# Fitting an antibody to the sulfur carrier protein ThiS

How does an antibody grip a site that mixes greasy side chains, scattered charges and a glycine tail offering little but backbone? That is the problem posed by bacterial ThiS. Nothing here is measured in a laboratory: the structures are predicted, and each outcome is a model's judgement of the interface.

Target: MKVRINGREEIIDEEMTILSLLNSKGINPSMVVVEYNYEIPDKEKWDSILINGGDNIEIIKFIGGG

Starting antibody Fv: VH: QVQLVQSGAEVKKPGASVKLSCKASGYQPRFYEFHWVRQAPGQSLEWLGWIFVFLDVTQYSQKFQDRVTITRDTSARTSYMELSSLRSGDTAVYFCARKGFDSPRSYDEYWGKGTLVTVSS VL: DIQMTQSPDSLAVSLGERATINCKSSQSLYDDFLEENYLAWYQQKPGQPPKVLIYWGSTRASGVPDRFSASGSGTDFTLTISSLQAADVAVYYCHQSFEVPLTFGQGTKVEIK

Predicted complex (target, then binder):
């Protein structure tokens, strides 16, 4: 399915959650803020939010951590 | 116009504590961090720690972990840094810096003018 | 801790000439996700706070003249002032924000010859 991540269109697998997307990119979930469709969901919801085609996702990594 | 205004100079005795403030005015990005950095006379810059204001997440330099506390007051756009158990080696100018972003590729950075802390007996 | 080592410690350059400052980190500063180096360059004049010149290894900060440029990746980085001006007399620091504790180089003092 086609989604927008950090301003770029990408094709990702079906049935991905926010958490599984982060894991697929090798991103440490404790080091980022995720804005999902212009809202910031609590981290505890990241594995229950299924991504849909056309979604807008912004992943912002903290400065100061690797 | 963005400004970071830091609290005034402090003179302290060994063993005391100091709490410094840093208030940001002007444009405020969606996400921002306060960093605290000190500079002893004639020396390089030394990072103490930071706070990510949106989530109230802090990290400290291990050297200062047991003596430094960084907090924020979001409604006042202010960060505080408290350093305890002061010793003469803590004499320095203490800077705050705000690093901010509205998106992953945006970035701004502003520094306060610094606060001199003098520790002497 | 990531050690940041600058060379030279001081540098005297004639007005209008090129100044080159090197910085070496004890480990790579490259972030695979952002595809950027977590390396910044700062200018500090006496009695003033540091001012960021370059961030993410080579991106010039807003309002910084284009005579300032930077290059390098991983562990080896260079700041260049293509035509030194009187206003460029300062101490320059490299700085890593790849891992805690964030660290600075020892500084390079740039003077007019």
């Amino acid at each position: 399915m086609k989604v927008r991540i950090n301003g770029r269109e990408e094709i990702i697998d079906e049935e991905m959650t926010i958490l599984s997307l982060l894991n697929s990119k090798g991103i440490n979930p404790s080091m980022v803020v995720v804005e999902y469709n212009y809202e910031i969901p609590d981290k505890e919801k990241w594995d229950s939010i299924l991504i849909n085609g056309g979604d807008n996702i912004e992943i912002i990594k903290f400065i100061g951590g690797g | 116009q963005v400004q970071l205004v830091q609290s005034g100079a402090e003179v302290k005795k060994p063993g005391a504590s100091v709490k410094l403030s840093c208030k940001a005015s002007g444009y405020q990005p969606r996400f921002y961090e306060f960093h605290w950095v000190r500079q002893a006379p004639g020396q390089s810059l030394e990072w103490l720690g930071w706070i990510f204001v949106f989530l109230d997440v802090t990290q400290y330099s291990q050297k200062f972990q047991d003596r430094v506390t960084i907090t924020r007051d979001t409604s006042a756009r202010t960060s505080y840094m408290e350093l305890s158990s002061l010793r003469s080696g803590d004499t320095a100018v203490y800077f705050c810096a705000r690093k901010g972003f509205d998106s992953p590729r945006s970035y701004d950075e502003y520094w306060g003018k610094g606060t001199l802390v003098t520790v002497s007996s | 801790d990531i050690q940041m080592t600058q060379s030279p410690d001081s540098l005297a350059v004639s007005l209008g000439e090129r100044a080159t400052i090197n910085c070496k980190s004890s480990q790579s500063l490259y972030d695979d996700f952002l595809e950027e180096n977590y390396l910044a360059w700062y200018q500090q004049k006496p009695g003033q706070p540091p001012k960021v010149l370059i961030y993410w290894g080579s991106t010039r900060a807003s309002g910084v003249p284009d005579r300032f440029s930077a290059s390098g990746s991983g562990t080896d980085f260079t700041l260049t002032i293509s035509s030194l001006q009187a206003a460029d007399v300062a101490v320059y620091y490299c700085h890593q924000s790849f891992e805690v504790p964030l660290t600075f180089g020892q500084g390079t003092k740039v003077e007019i010859k």

H: and L: mark the antibody's heavy and light chains, each numbered sequentially; unprefixed residues belong to ThiS. Each variant is built on and compared with the template, the best design so far.

## L:Asp31→Ser, L:Tyr38→Asn, L:Ser97→Phe

What do two smaller side chains and a new ring do?

Result: The modelled interface is about level, and the template stays. In CDR-L1, position 31 loses its salt bridge to Lys61 and position 38 its faint contact there. In CDR-L3, L:Phe97 packs on Ile63. Losses and gains may cancel.

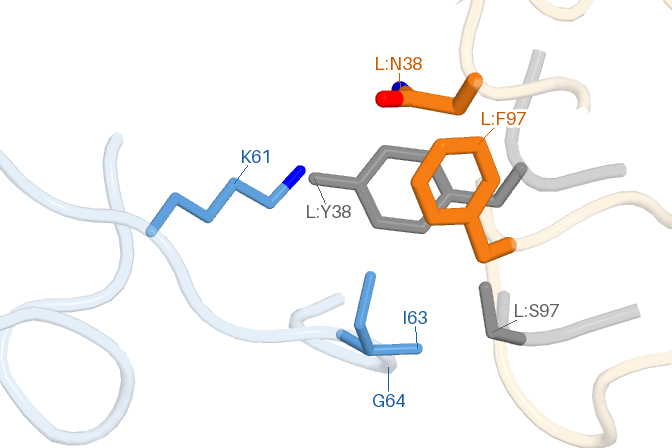
L:Ser97→Phe and L:Tyr38→Asn near Lys61, Ile63 and Gly64, with old side chains gray, new ones orange and target residues blue. In every panel, a dashed line is a polar contact in that particular model; the description keeps to bonds found in a majority of the models.

## L:Tyr38→Lys

Can a flexible cation replace this ring?

Result: Predicted affinity is higher, and this becomes the template. Tyrosine grazed Lys61; lysine only grazes Gly66, which explains little. The benefit may be indirect, since L:Phe33 now packs on Lys61.

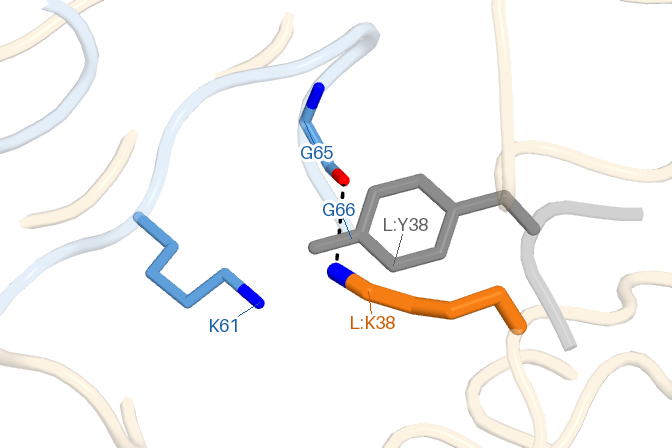
L:Tyr38→Lys beside Lys61, Gly65 and Gly66.

## H:Phe52→Tyr, L:Asp31→Asn, L:Lys38→Arg

Are three conservative edits harmless?

Result: The variant scores below the template. In CDR-H2, position 52 keeps Phe62 but trades Val33 for Met31. Neutral L:Asn31 forfeits the Lys61 salt bridge, and L:Arg38 only skims Lys61 through Ile63. No single cause is isolated.

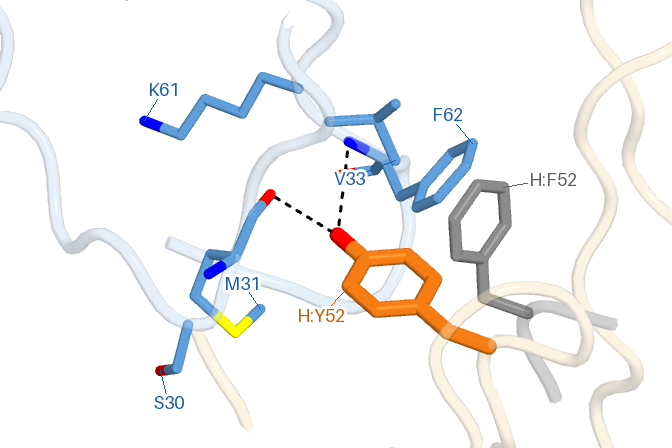
H:Phe52→Tyr with Met31, Val33 and Phe62.

## H:Ser103→Arg, L:Lys38→Trp, L:Ser97→His

What happens when three side chains grow?

Result: The modelled interface improves greatly, and all three edits carry forward. Where lysine hardly reached the target, L:Trp38 lies along Lys61, Phe62, Ile63 and Gly64. L:His97, previously a glancing contact, forms a backbone-to-backbone hydrogen bond with Gly64, as does neighbouring L:Phe98. H:Arg103 in CDR-H3 just brushes Ile60, as serine did.

A broad ring and backbone pairing plausibly suit a tail with so few side chains to hold, though the edits share the credit.

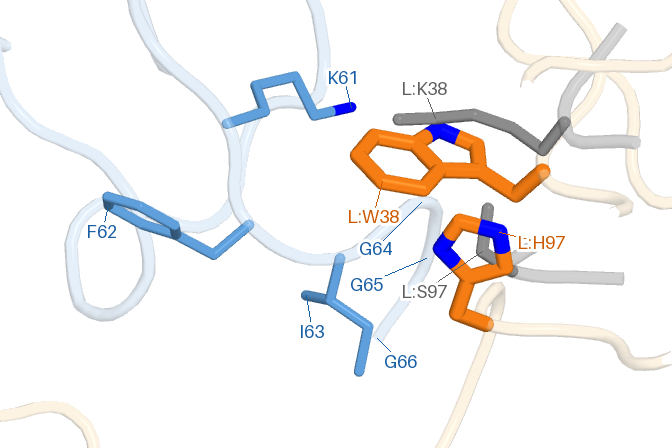
L:Lys38→Trp and L:Ser97→His along Lys61 through Gly66.

## H:Gln59→Tyr, L:Phe33→Leu, L:Phe98→Tyr

Does redistributing the rings matter?

Result: Predicted affinity is much lower, and the pose shifts. H:Tyr59 firms up a faint contact with Met31, but L:Leu33 loses Ile5 and Lys25, and L:Tyr98 loses the backbone bonds to Gly64 and Gly65. Leucine may be too small for the patch phenylalanine covered.

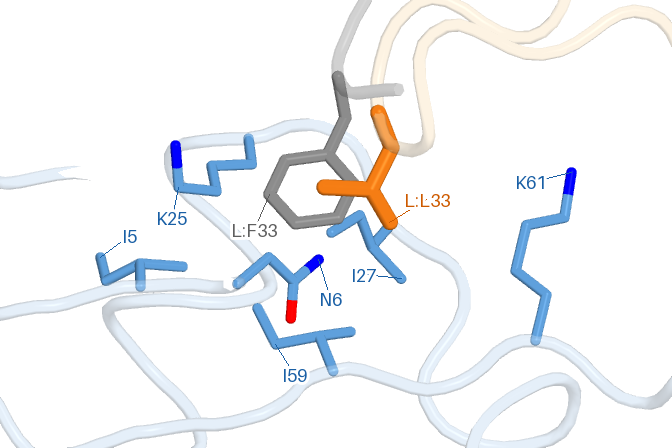
L:Phe33→Leu among Ile5, Lys25, Ile27, Ile59 and Lys61.

## H:Glu33→Ile, H:Asp102→Glu

What if one acid goes and another lengthens?

Result: This variant scores above the template and replaces it. In CDR-H1, glutamate scarcely met Phe62, whereas H:Ile33 packs against it. H:Glu102 gains only a light touch on Ile60. Hydrocarbon probably suits the phenyl ring better than charge does, although neither edit is tested alone.

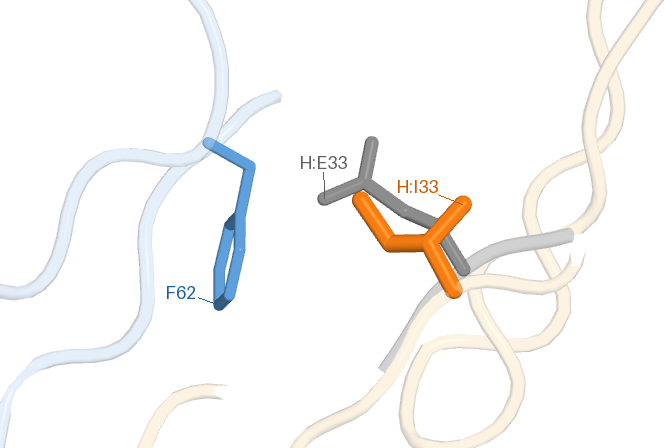
H:Glu33→Ile beside Phe62.

## H:Phe54→Tyr, L:Phe98→Tyr

Is there room for two hydroxyls?

Result: Predicted affinity is essentially unchanged, so the template stays. H:Tyr54 keeps Val33 but loses Ile40. L:Tyr98 preserves both packing and backbone bonds with Gly64 and Gly65.

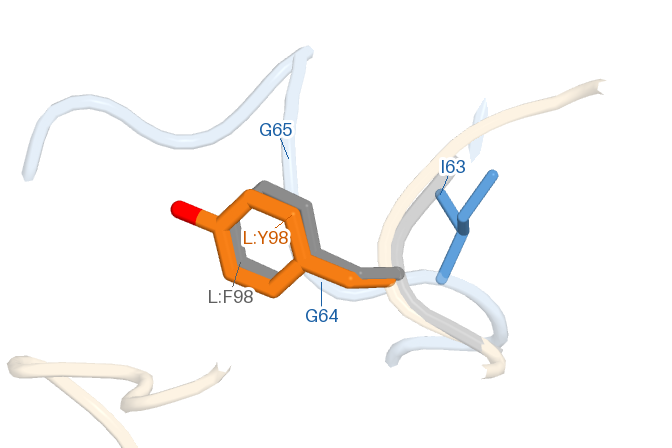
L:Phe98→Tyr near Ile63, Gly64 and Gly65.

## H:Arg30→Lys, H:Arg103→Tyr, L:His97→Thr

How replaceable are two arginines and a histidine?

Result: The modelled interface deteriorates sharply. H:Lys30 fails to keep the Glu35 salt bridge, and L:Thr97 packs on the tail without histidine's hydrogen bonds to the Phe62 and Gly64 backbone. H:Tyr103 settles on Ile60, but the pose moves and H:Pro104 loses Asn6, Glu58 and Ile60. Added packing apparently cannot offset these losses.

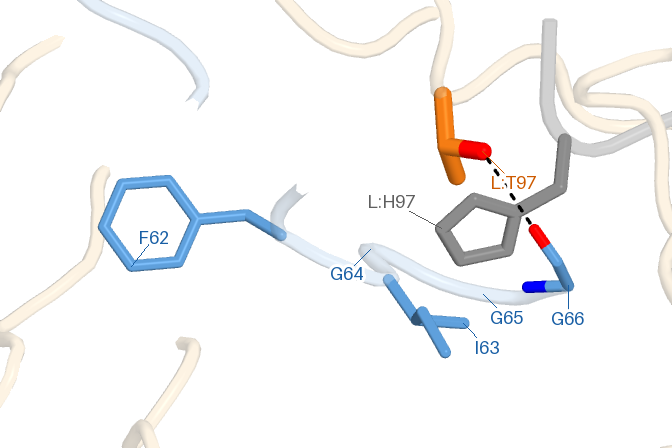
L:His97→Thr along Phe62 through Gly66.

## H:Arg30→Asn, L:Phe33→Tyr

What follows from removing a charge and adding a hydroxyl?

Result: The variant is far less likely to bind, by the model, which cannot place it with confidence. In the template, H:Arg30 pairs with Glu35 and L:Phe33 sits against Ile5, Lys25, Ile27 and Ile59. Asparagine cannot form a salt bridge, and a hydroxyl may suit that greasy patch poorly; either could be responsible.

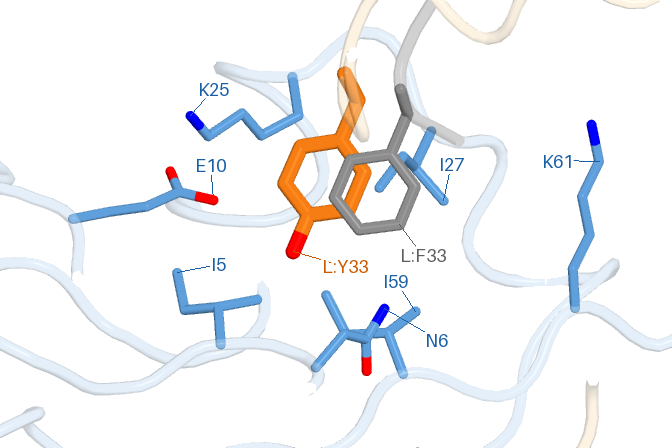
L:Phe33→Tyr near Ile5, Lys25, Ile27 and Ile59.

## L:Phe33→Ser, L:Leu34→Glu, L:Phe98→Trp

Can a more polar CDR-L1 work with a larger CDR-L3 ring?

Result: Together the edits are expected to hurt. L:Ser33 hydrogen-bonds to Lys61 but retains only Ile27 of its former partners. L:Glu34 packs on Lys61 as leucine did, and L:Trp98 adds a backbone bond to Gly66. Lost hydrophobic cover probably outweighs the new bonds.

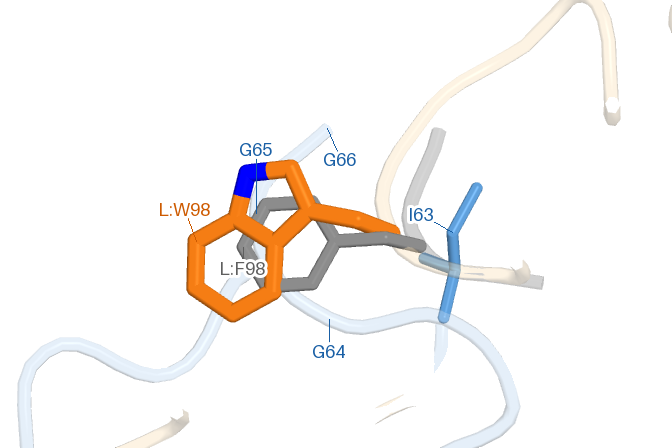
L:Phe98→Trp along Ile63 through Gly66.

## H:Phe31→Arg, L:Leu34→Phe

What if one loop loses a ring and another gains one?

Result: The variant scores far below the template, in a shifted pose. H:Phe31 spanned Val33, Ile40, Ile60 and Phe62. Arginine keeps only Ile40 and pairs with Glu35, while H:Arg30 loses that salt bridge. L:Phe34 spreads beyond Lys61 to Val32, Ile59 and Ile60, seemingly too little compensation.

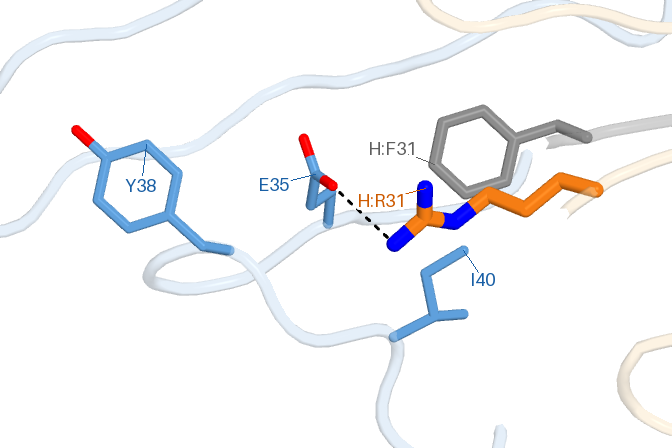
H:Phe31→Arg near Glu35, Tyr38 and Ile40, with the old binder laid onto the new pose.

## L:Glu99→Val

Does CDR-L3 need this acid?

Result: The variant scores level with the template, which stays. A faint touch on Ile63 gives way to packing on Gly65, so an extra contact need not bring a gain.

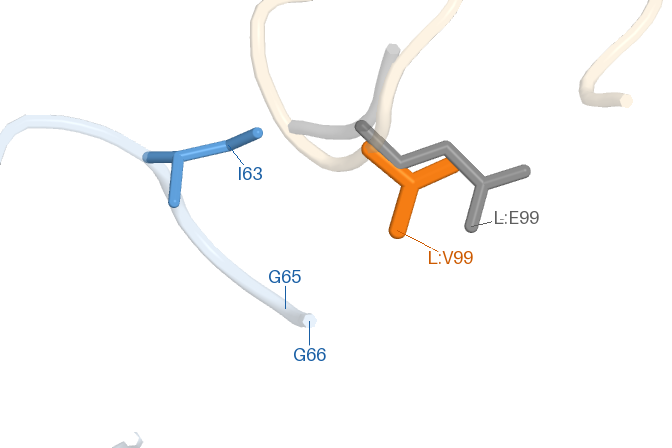
L:Glu99→Val near Ile63, Gly65 and Gly66.

## L:Glu35→Lys, L:Phe98→Ile

How do a charge reversal and a branched side chain fare?

Result: Predicted affinity is lower. L:Glu35 paired with Arg8; lysine, sharing arginine's charge, makes no lasting contact. L:Ile98 holds Gly64 but releases Gly65. Both losses could contribute.

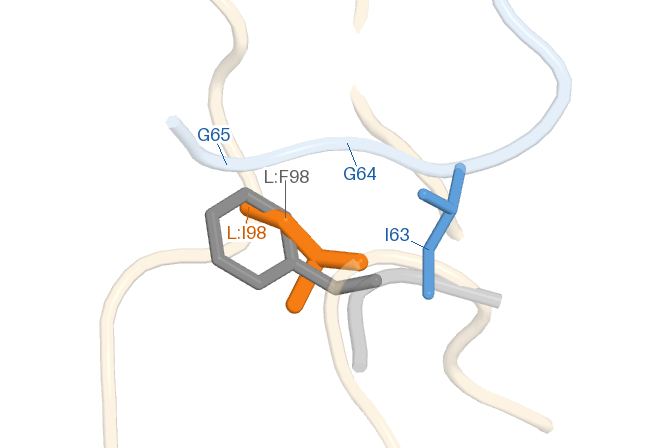
L:Phe98→Ile beside Ile63, Gly64 and Gly65.

## L:Phe98→Tyr

What does this edit do alone?

Result: It is expected neither to help nor to hurt, and is not kept. Packing and backbone bonds with Gly64 and Gly65 persist, suggesting that the earlier collapse alongside H:Tyr59 and L:Leu33 depended on those companions.

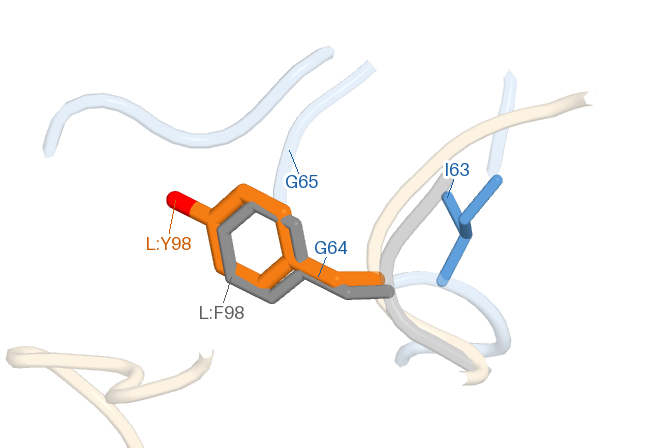
L:Phe98→Tyr with Ile63, Gly64 and Gly65.

## L:Trp38→Glu

Would an acid serve here?

Result: The modelled interface deteriorates severely. Glutamate makes a salt bridge with Lys61 but abandons tryptophan's packing from Lys61 to Gly64. The pose shifts, and H:Phe31 loses Val33 and Phe62. This lone edit suggests that the ring steadies the whole arrangement in a way one ion pair cannot.

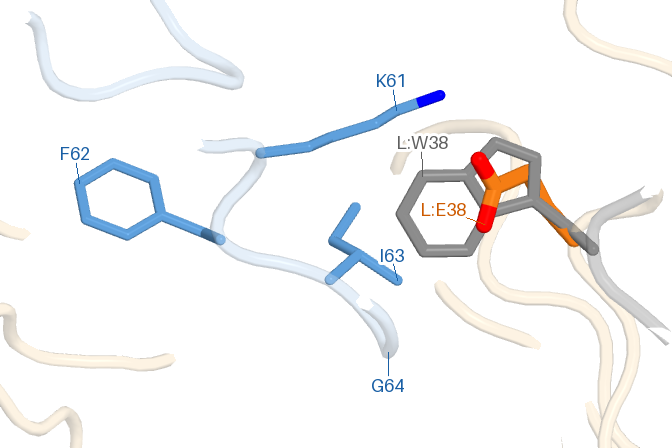
L:Trp38→Glu along Lys61 through Gly64.

## H:Trp50→Ser

What does shrinking this CDR-H2 residue do?

Result: Predicted affinity holds about steady, and the template stays. Packing on Met31 and Ile63 disappears, while H:Phe101 picks up Ile60. This tryptophan appears dispensable despite its bulk.

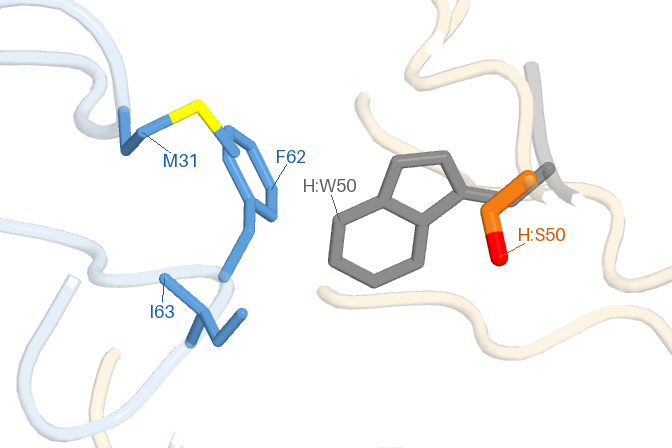
H:Trp50→Ser near Met31, Phe62 and Ile63.

## H:Pro104→Asp, L:Trp38→Leu, L:Phe98→Tyr

How do an acid, a leucine and a tyrosine combine?

Result: The variant is much less likely to bind, by the model, and its pose changes. Proline rested on Asn6 and Glu58 through Ile60; aspartate, perhaps repelled by Glu58, holds none of them. L:Leu38 keeps only Gly64, and L:Tyr98 loses its backbone bonds. Since that tyrosine is tolerated alone, suspicion falls on the other two edits.

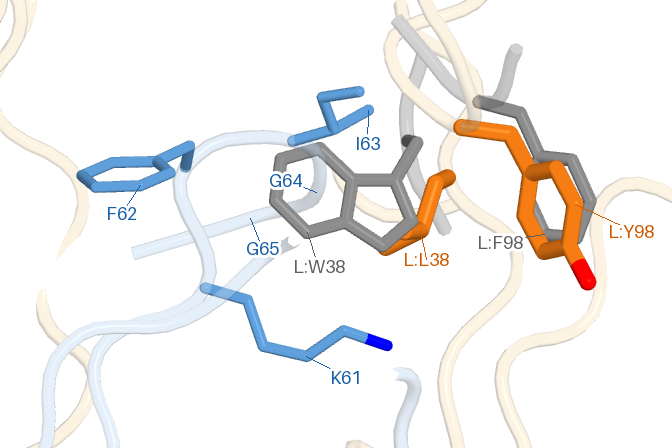
L:Trp38→Leu and L:Phe98→Tyr along Lys61 through Gly65.

## H:Ile33→Phe, H:Phe101→Val, L:Leu34→Asp

Can a ring move between heavy-chain loops while CDR-L1 gains an acid?

Result: The combination is expected to hurt badly. H:Phe33 keeps Phe62 and reaches Gly65 and Gly66, but position 101 trades Phe62 for Ile60, and L:Asp34 barely meets Lys61, where leucine packed. H:Phe31 also loses Phe62, suggesting a disrupted cluster around that ring.

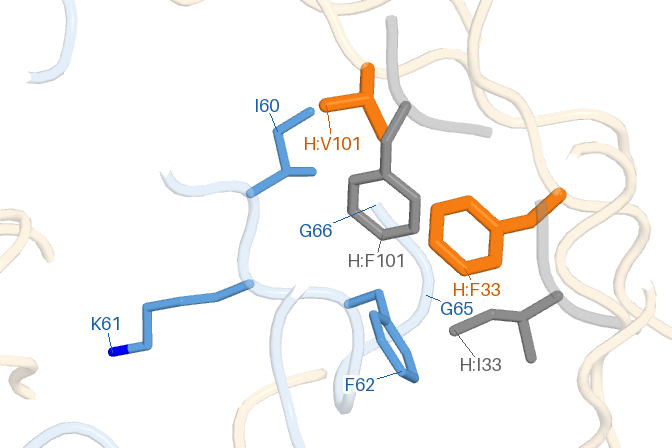
H:Ile33→Phe and H:Phe101→Val around Ile60, Phe62, Gly65 and Gly66.

## What ThiS asks of a binder

The best design carries H:Glu33→Ile, H:Asp102→Glu, H:Ser103→Arg, L:Tyr38→Trp and L:Ser97→His. It scores far above the start, with a confidently predicted interface.

Final design: VH: QVQLVQSGAEVKKPGASVKLSCKASGYQPRFYIFHWVRQAPGQSLEWLGWIFVFLDVTQYSQKFQDRVTITRDTSARTSYMELSSLRSGDTAVYFCARKGFERPRSYDEYWGKGTLVTVSS VL: DIQMTQSPDSLAVSLGERATINCKSSQSLYDDFLEENWLAWYQQKPGQPPKVLIYWGSTRASGVPDRFSASGSGTDFTLTISSLQAADVAVYYCHQHFEVPLTFGQGTKVEIK

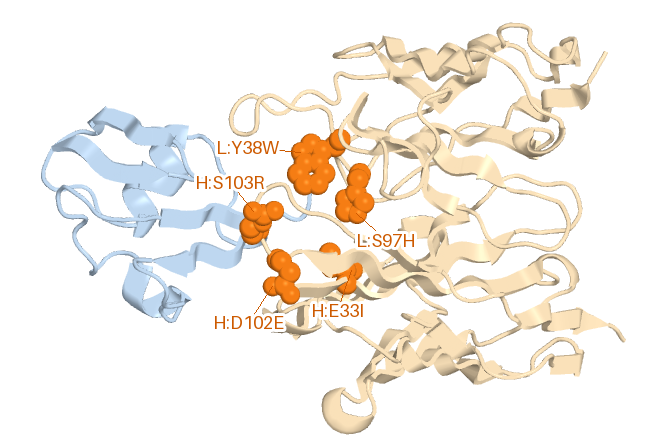
The final complex, with ThiS pale blue, the antibody pale orange and side chains that differ from the start as orange spheres.

The predictions favor broad hydrophobic cover: H:Phe31, H:Ile33, H:Phe52 and H:Phe101 around Phe62, H:Pro104 against Glu58 through Ile60, and L:Phe33 on Ile5, Ile27 and Ile59. Along the tail they favor tryptophan at L:38, with L:His97 and an aromatic residue at L:98 pairing with the backbone. They also favor keeping the salt bridges from H:Arg30 to Glu35 and L:Glu35 to Arg8. Most of these preferences come from combined edits; the case for L:Trp38 is the most direct.

H:50 and L:99 look tolerant of change. The model disfavors shrinking the central rings, or trading their packing for an isolated salt bridge or hydrogen bond.